The target was adenosylcobinamide kinase/adenosylcobinamide-phosphate guanylyltransferase from Bacillales.

Target sequence: MHIFFGGAHNGKREYVKRLLGEKEAEWIEAGGLEKLPHPRRGTVVLAGMESYLSKNHSVEEEAVSDVMRFVDAADRDSLVLIITDIGRGIVPVDAHERWLRDTCGRLNQRLFKKAGRITRIWYGLAEEIR

Starting nanobody, numbered sequentially along the chain: ELQLVESGGGLVQAGGSLTVSCAASGFTNGISAMGWSRQAPGKERELVAAILRRGRLRYADTVKGRFTISRDNAKNTLYLQMNSLKPEDTAMYYCAAALLYQELGAYHDDDYWGQGTQVTVSG

Modelled complex:
């Protein structure tokens, strides 16, 4: 599993698209979905988990289990995750936004432990940190 | 908690030189990248130059050979030396920094910005 992470608008999606080039991949933009699909075999790119969780969950344990079920069903050697870091900055006043920040933080702890490779994207610049 | 303050902007003639600087203060431990971006009127903000982990340098193609980024760690100050300036280099220049750290096994990349300094190239 390969994670690409960074802040919003850092060019993560564009970088991954360029990296994959003509390689066949299932692109899943989760932010527009009500359920995660069963991942196809081969290369799968999952992005927008933060918006997906915000829309579809309010209980941390269920949110984490939902995403981990998808991750466990995918071909781990070919799975690509695009993660937006929302866990820093001013603590949100809204309770749901705080819940989302905390839930994504705990989910990311599990995901980073499973990743074989981790790349930071900062203004389109890539640095492999694992 | 990390603060970035740019200075050194101004009006310069085409072909001239200018150095802008960015003073970092507050929590400076964990800075993993520093850089300059710019935004011209009516255009999107673009990366100009960066110093990444272990001192790796990156430049936009439009400024290679003309601009030099450097950092003085003793003063916590980032510099952009701009030579052979063109009217197209006219923009607000912003200092940026990223703090990369690990908390409970997760990586975090906090972004910080300055207020910008205006560079105007006439001619």

All structures and binding outcomes described here were computed, and none was measured.

The first variant, G105Q in CDR3, was inferior by the score to the starting design, the initial reference. The glycine had only grazed target F112, and glutamine left no reliably predicted complex. The loop may need glycine's small size or backbone freedom here.

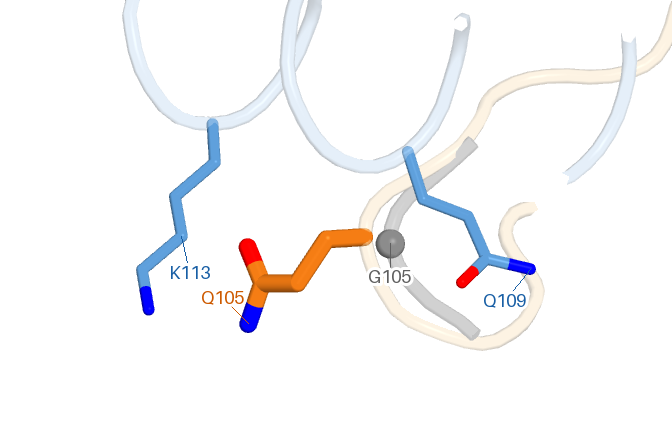
G105Q near target Q109 and K113, with the old side chain gray, the new one orange and target residues blue. In every panel, a dashed line is a polar contact in that particular model; the text goes by what most predictions agree on, which may be fewer bonds.

Y107W, also in CDR3, scored as far inferior. The tyrosine had rested on a hydrophobic patch of target F5, F112, I118 and I129. With tryptophan the binder could not be placed confidently, suggesting that the larger ring did not fit.

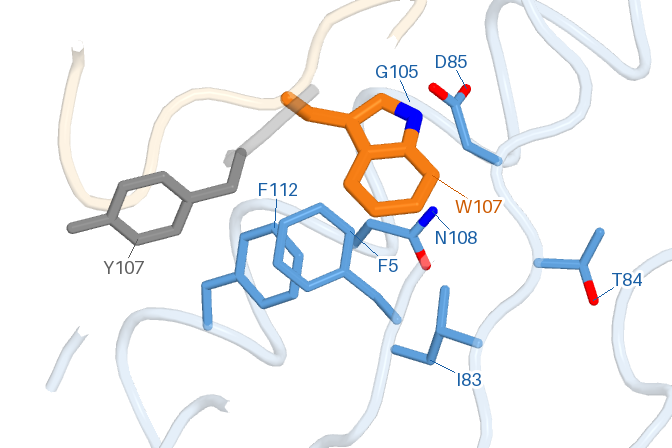
Y107W among target F5, D85, N108 and F112.

L52H/H108L was far inferior to the reference. In CDR2, L52 had lain against target W122, L125 and E127, while H108 in CDR3 had hydrogen-bonded to target D85 and touched R88. No dependable pose emerged. Either the added polarity at 52 or the lost hydrogen-bonding group at 108 could have been responsible.

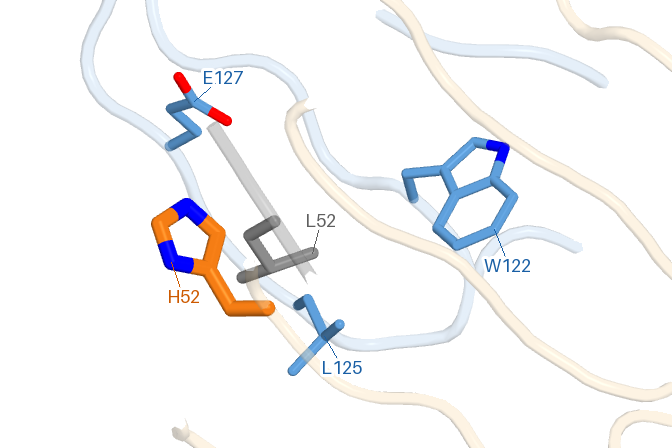
L52H beside target W122, L125 and E127.

The CDR3 mutation A98W was far inferior by the score. Alanine's methyl group had sat against target W122, probably leaving too little room for an indole, and the variant's placement was uncertain.

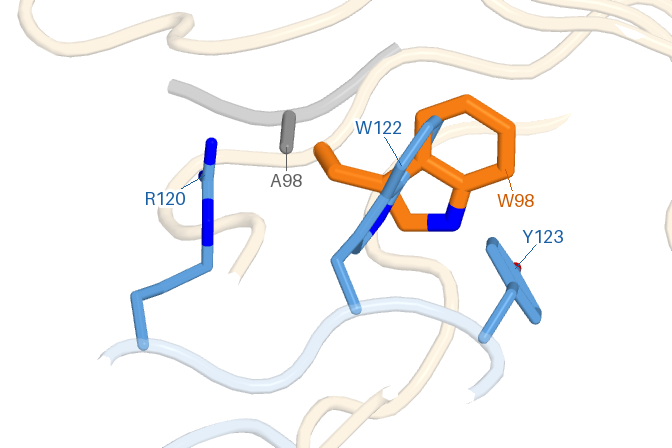
A98W laid onto the earlier design's pose, with target R120, W122 and Y123.

L100G in CDR3 also ranked as far inferior. Leucine had covered target F5 and I129, sharing that patch with binder Y107. Glycine gave no convincing complex, plausibly because it removed this hydrophobic packing and loosened the loop.

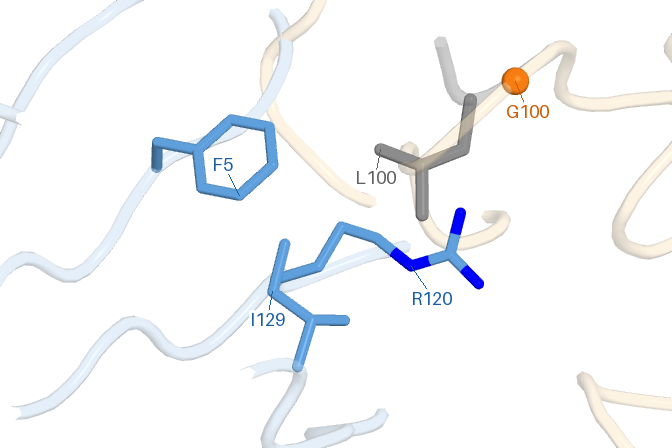
L100G laid onto the earlier design's pose, with target F5, R120 and I129.

In CDR1, S32E produced a far inferior score. Serine had hydrogen-bonded to target R120. Although glutamate can pair with arginine, no reliable pose resulted, perhaps because it was too long or was repelled by nearby target E127.

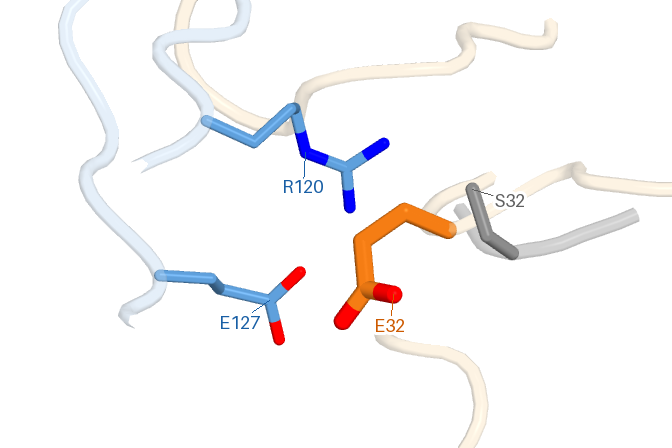
S32E laid onto the earlier design's pose, with target R120 and E127.

L104G in CDR3 was superior by the score and became the reference. Leucine had leaned on target Q109, which glycine hardly reached. In CDR2, R56 and R58 gained hydrogen bonds to the backbone of target A126 and Y123, respectively, while binder L47, L52 and R53 lost some packing. Removing the side chain may have let the loop settle more comfortably.

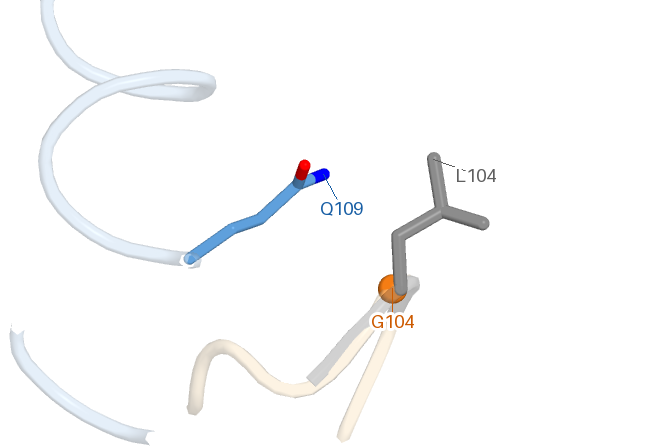
L104G next to target Q109.

The CDR3 pair A97F/D109W was far inferior to this new reference. Position 97 only brushed target W122 before and after. D109 had formed a salt bridge with target R120, whereas tryptophan lay against target F5, D85 and F112 and hydrogen-bonded to D85. The binder shifted, losing the new CDR2 hydrogen bonds and the contact of its L100 with target F5. Added bulk was a likely cause, but neither mutation was tested alone.

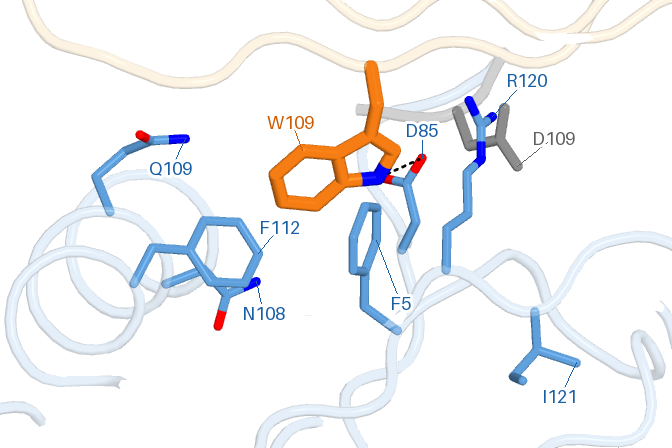
D109W among target F5, D85, F112 and R120.

S32L in CDR1 scored as far inferior. Serine's hydrogen bond to target R120 gave way to marginal contact with R120 and E127. The CDR2 bonds to target A126 and Y123 also disappeared, although binder R53 gained a salt bridge to E127 and the L99 backbone bonded to R120. Together with S32E, this suggested a need for a small polar side chain.

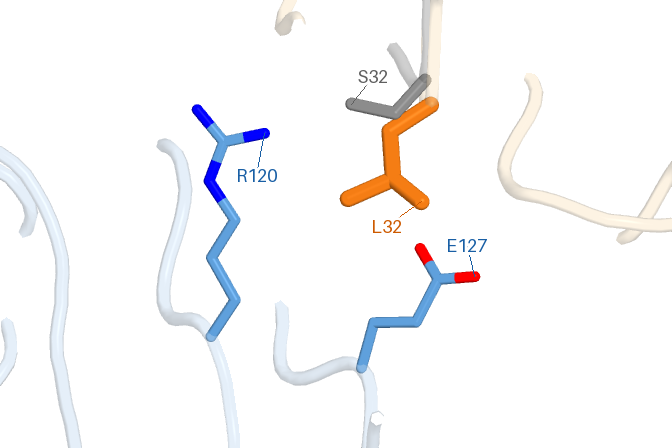
S32L near target R120 and E127.

E103Q in CDR3 was level with the reference and was not kept. Glutamate's salt bridge to target R88 vanished, as did the contacts of binder Y101 with that arginine, and glutamine merely skimmed target Q109. A new salt bridge from binder D111 to R88 may have compensated.

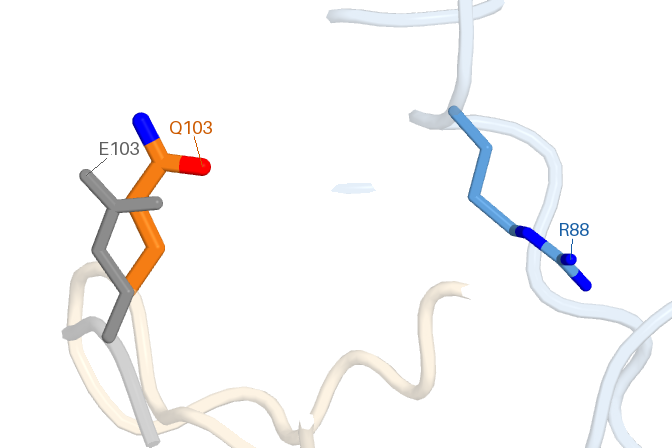
E103Q beside target R88.

R58T in CDR2 left the score essentially unchanged, so the reference stood. Threonine preserved the packing against target L125 but lost arginine's hydrogen bond to the backbone of target Y123, which therefore appeared dispensable.

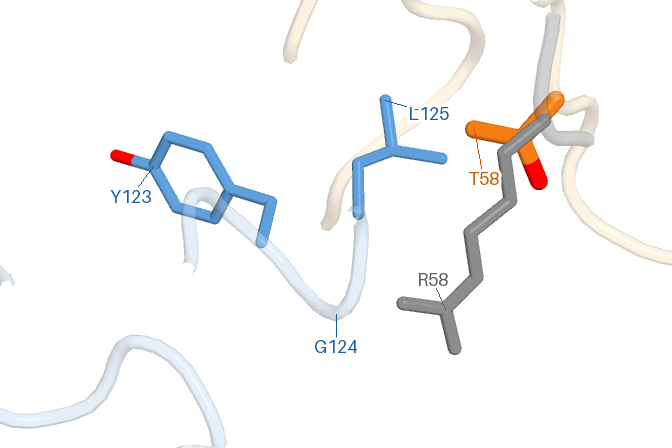
R58T with target Y123, G124 and L125.

E103I/D109V in CDR3 was superior by the score and was carried forward. Both salt bridges, to target R88 and R120, were lost, and isoleucine made little contact. Valine kept the backbone hydrogen bond to target D85 and the packing against R120, and added packing on target F5, G6 and D85. Binder R53 gained a backbone hydrogen bond to target E127, while binder R56, R58 and Y101 lost hydrogen bonds. A compact branched residue plausibly fitted position 109 well, though the gain could not be assigned to either mutation.

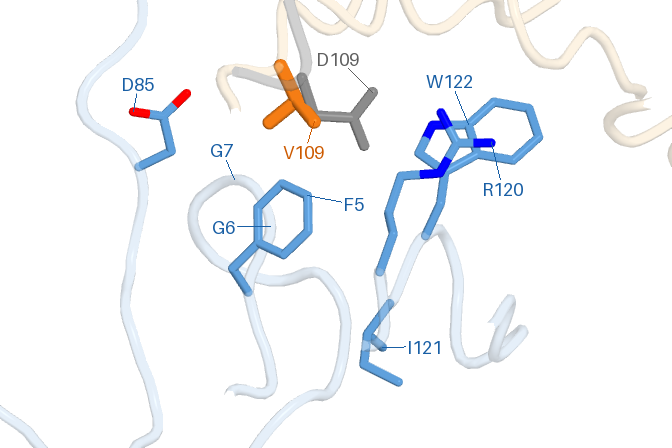
D109V among target F5, G6, D85 and R120.

Against that reference, A98D in CDR3 was inferior. Aspartate retained alanine's contact with target W122 and added a salt bridge to target R120. However, binder V109 lost contact with R120, binder A96 left target Y123, and binder D111 switched its hydrogen bond from target N10 to W122. As with A98W, the site seemed to prefer a small nonpolar residue.

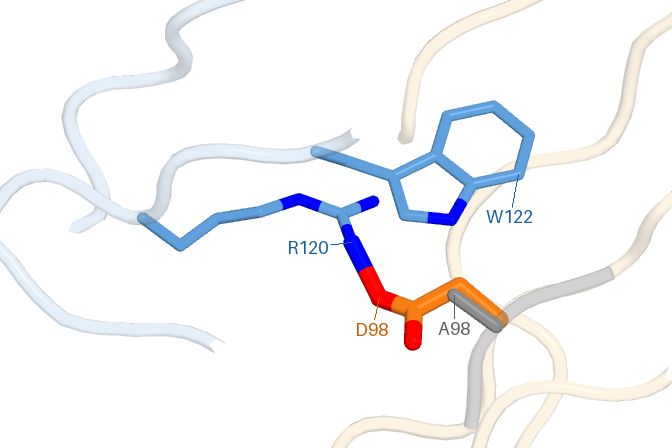
A98D beside target R120 and W122.

D111W, late in CDR3, was far inferior by the score. A hydrogen bond to target N10 was exchanged for packing against target G7, and binder A96 lost contact with target Y123. The large ring was probably a poor substitute for a short polar group.

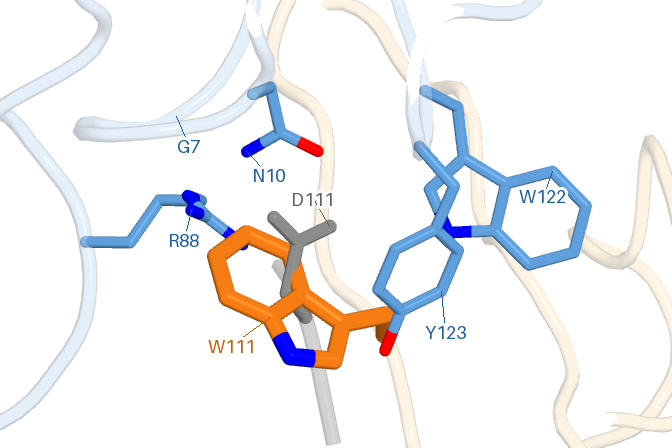
D111W with target G7, N10, W122 and Y123.

The CDR1 mutation A33P ranked as inferior. Proline kept alanine's contact with target W122 and also reached R120. Neighbouring binder S32 now bonded to that arginine through its backbone instead of its side chain, and binder R53 and V109 lost packing on target I129 and D85, respectively. The rigid ring may have disturbed the arrangement around R120.

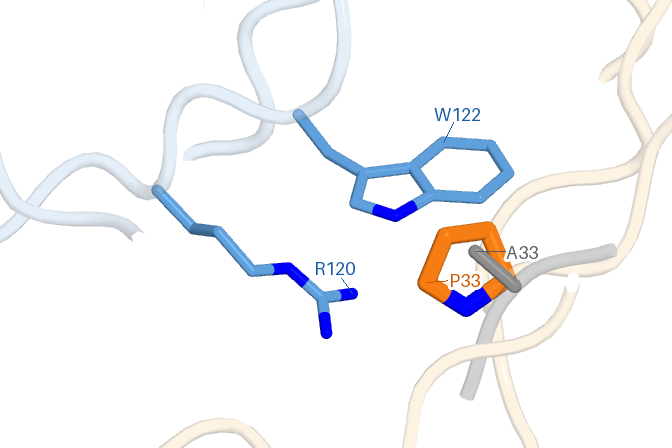
A33P near target R120 and W122.

V109T in CDR3 was superior to the reference and was retained. Threonine preserved the packing against target F5, G6 and R120 and the backbone hydrogen bond to target D85. It gave up packing on D85 but gained a hydrogen bond to R120. Its hydroxyl probably supplied a polar partner for the arginine while keeping valine's shape.

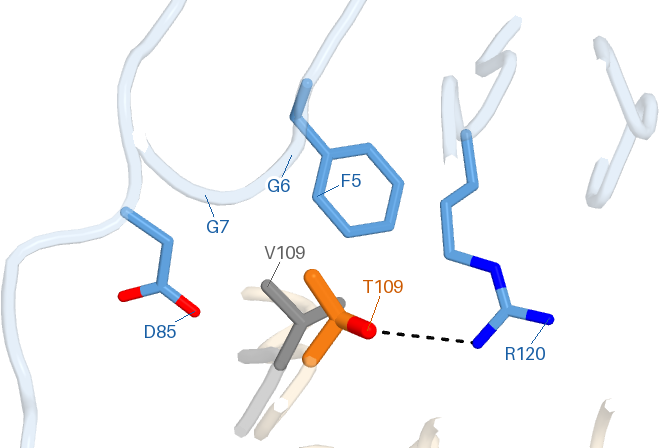
V109T among target F5, G6, D85 and R120.

The best design overall carried E103I/L104G/D109T relative to the start. It was far superior to the start by the score, and its interface was predicted with confidence.

Final sequence: ELQLVESGGGLVQAGGSLTVSCAASGFTNGISAMGWSRQAPGKERELVAAILRRGRLRYADTVKGRFTISRDNAKNTLYLQMNSLKPEDTAMYYCAAALLYQIGGAYHTDDYWGQGTQVTVSG

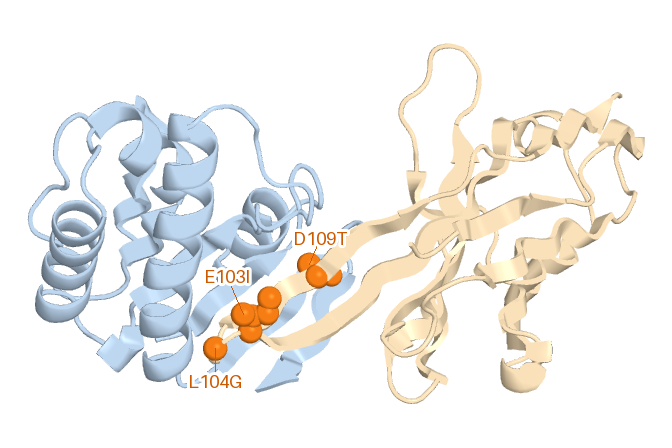
The whole final complex, with the target pale blue, the binder pale orange and side chains that differ from the start as orange spheres.

The predictions favored a binder that covered the target's hydrophobic patch of F5, F112, I118 and I129 with L100 and Y107, and met target W122 with the small side chains of A33 and A98. Framework L47 and CDR2 residues L52, R53 and R58 extended the interface across target W122, Y123, L125 and E127. Short hydroxyl side chains, S32 and T109, suited target R120, while binder H108 and D111 supplied hydrogen bonds to target D85 and N10. Glycine was preferred at binder positions 104 and 105, whereas 58 and 103 tolerated substitution. The predictions disfavored tryptophan at the CDR3 sites tested, removal of the L100 side chain, proline at 33, larger residues at 32, and an acid at 98 even when it paired with target R120.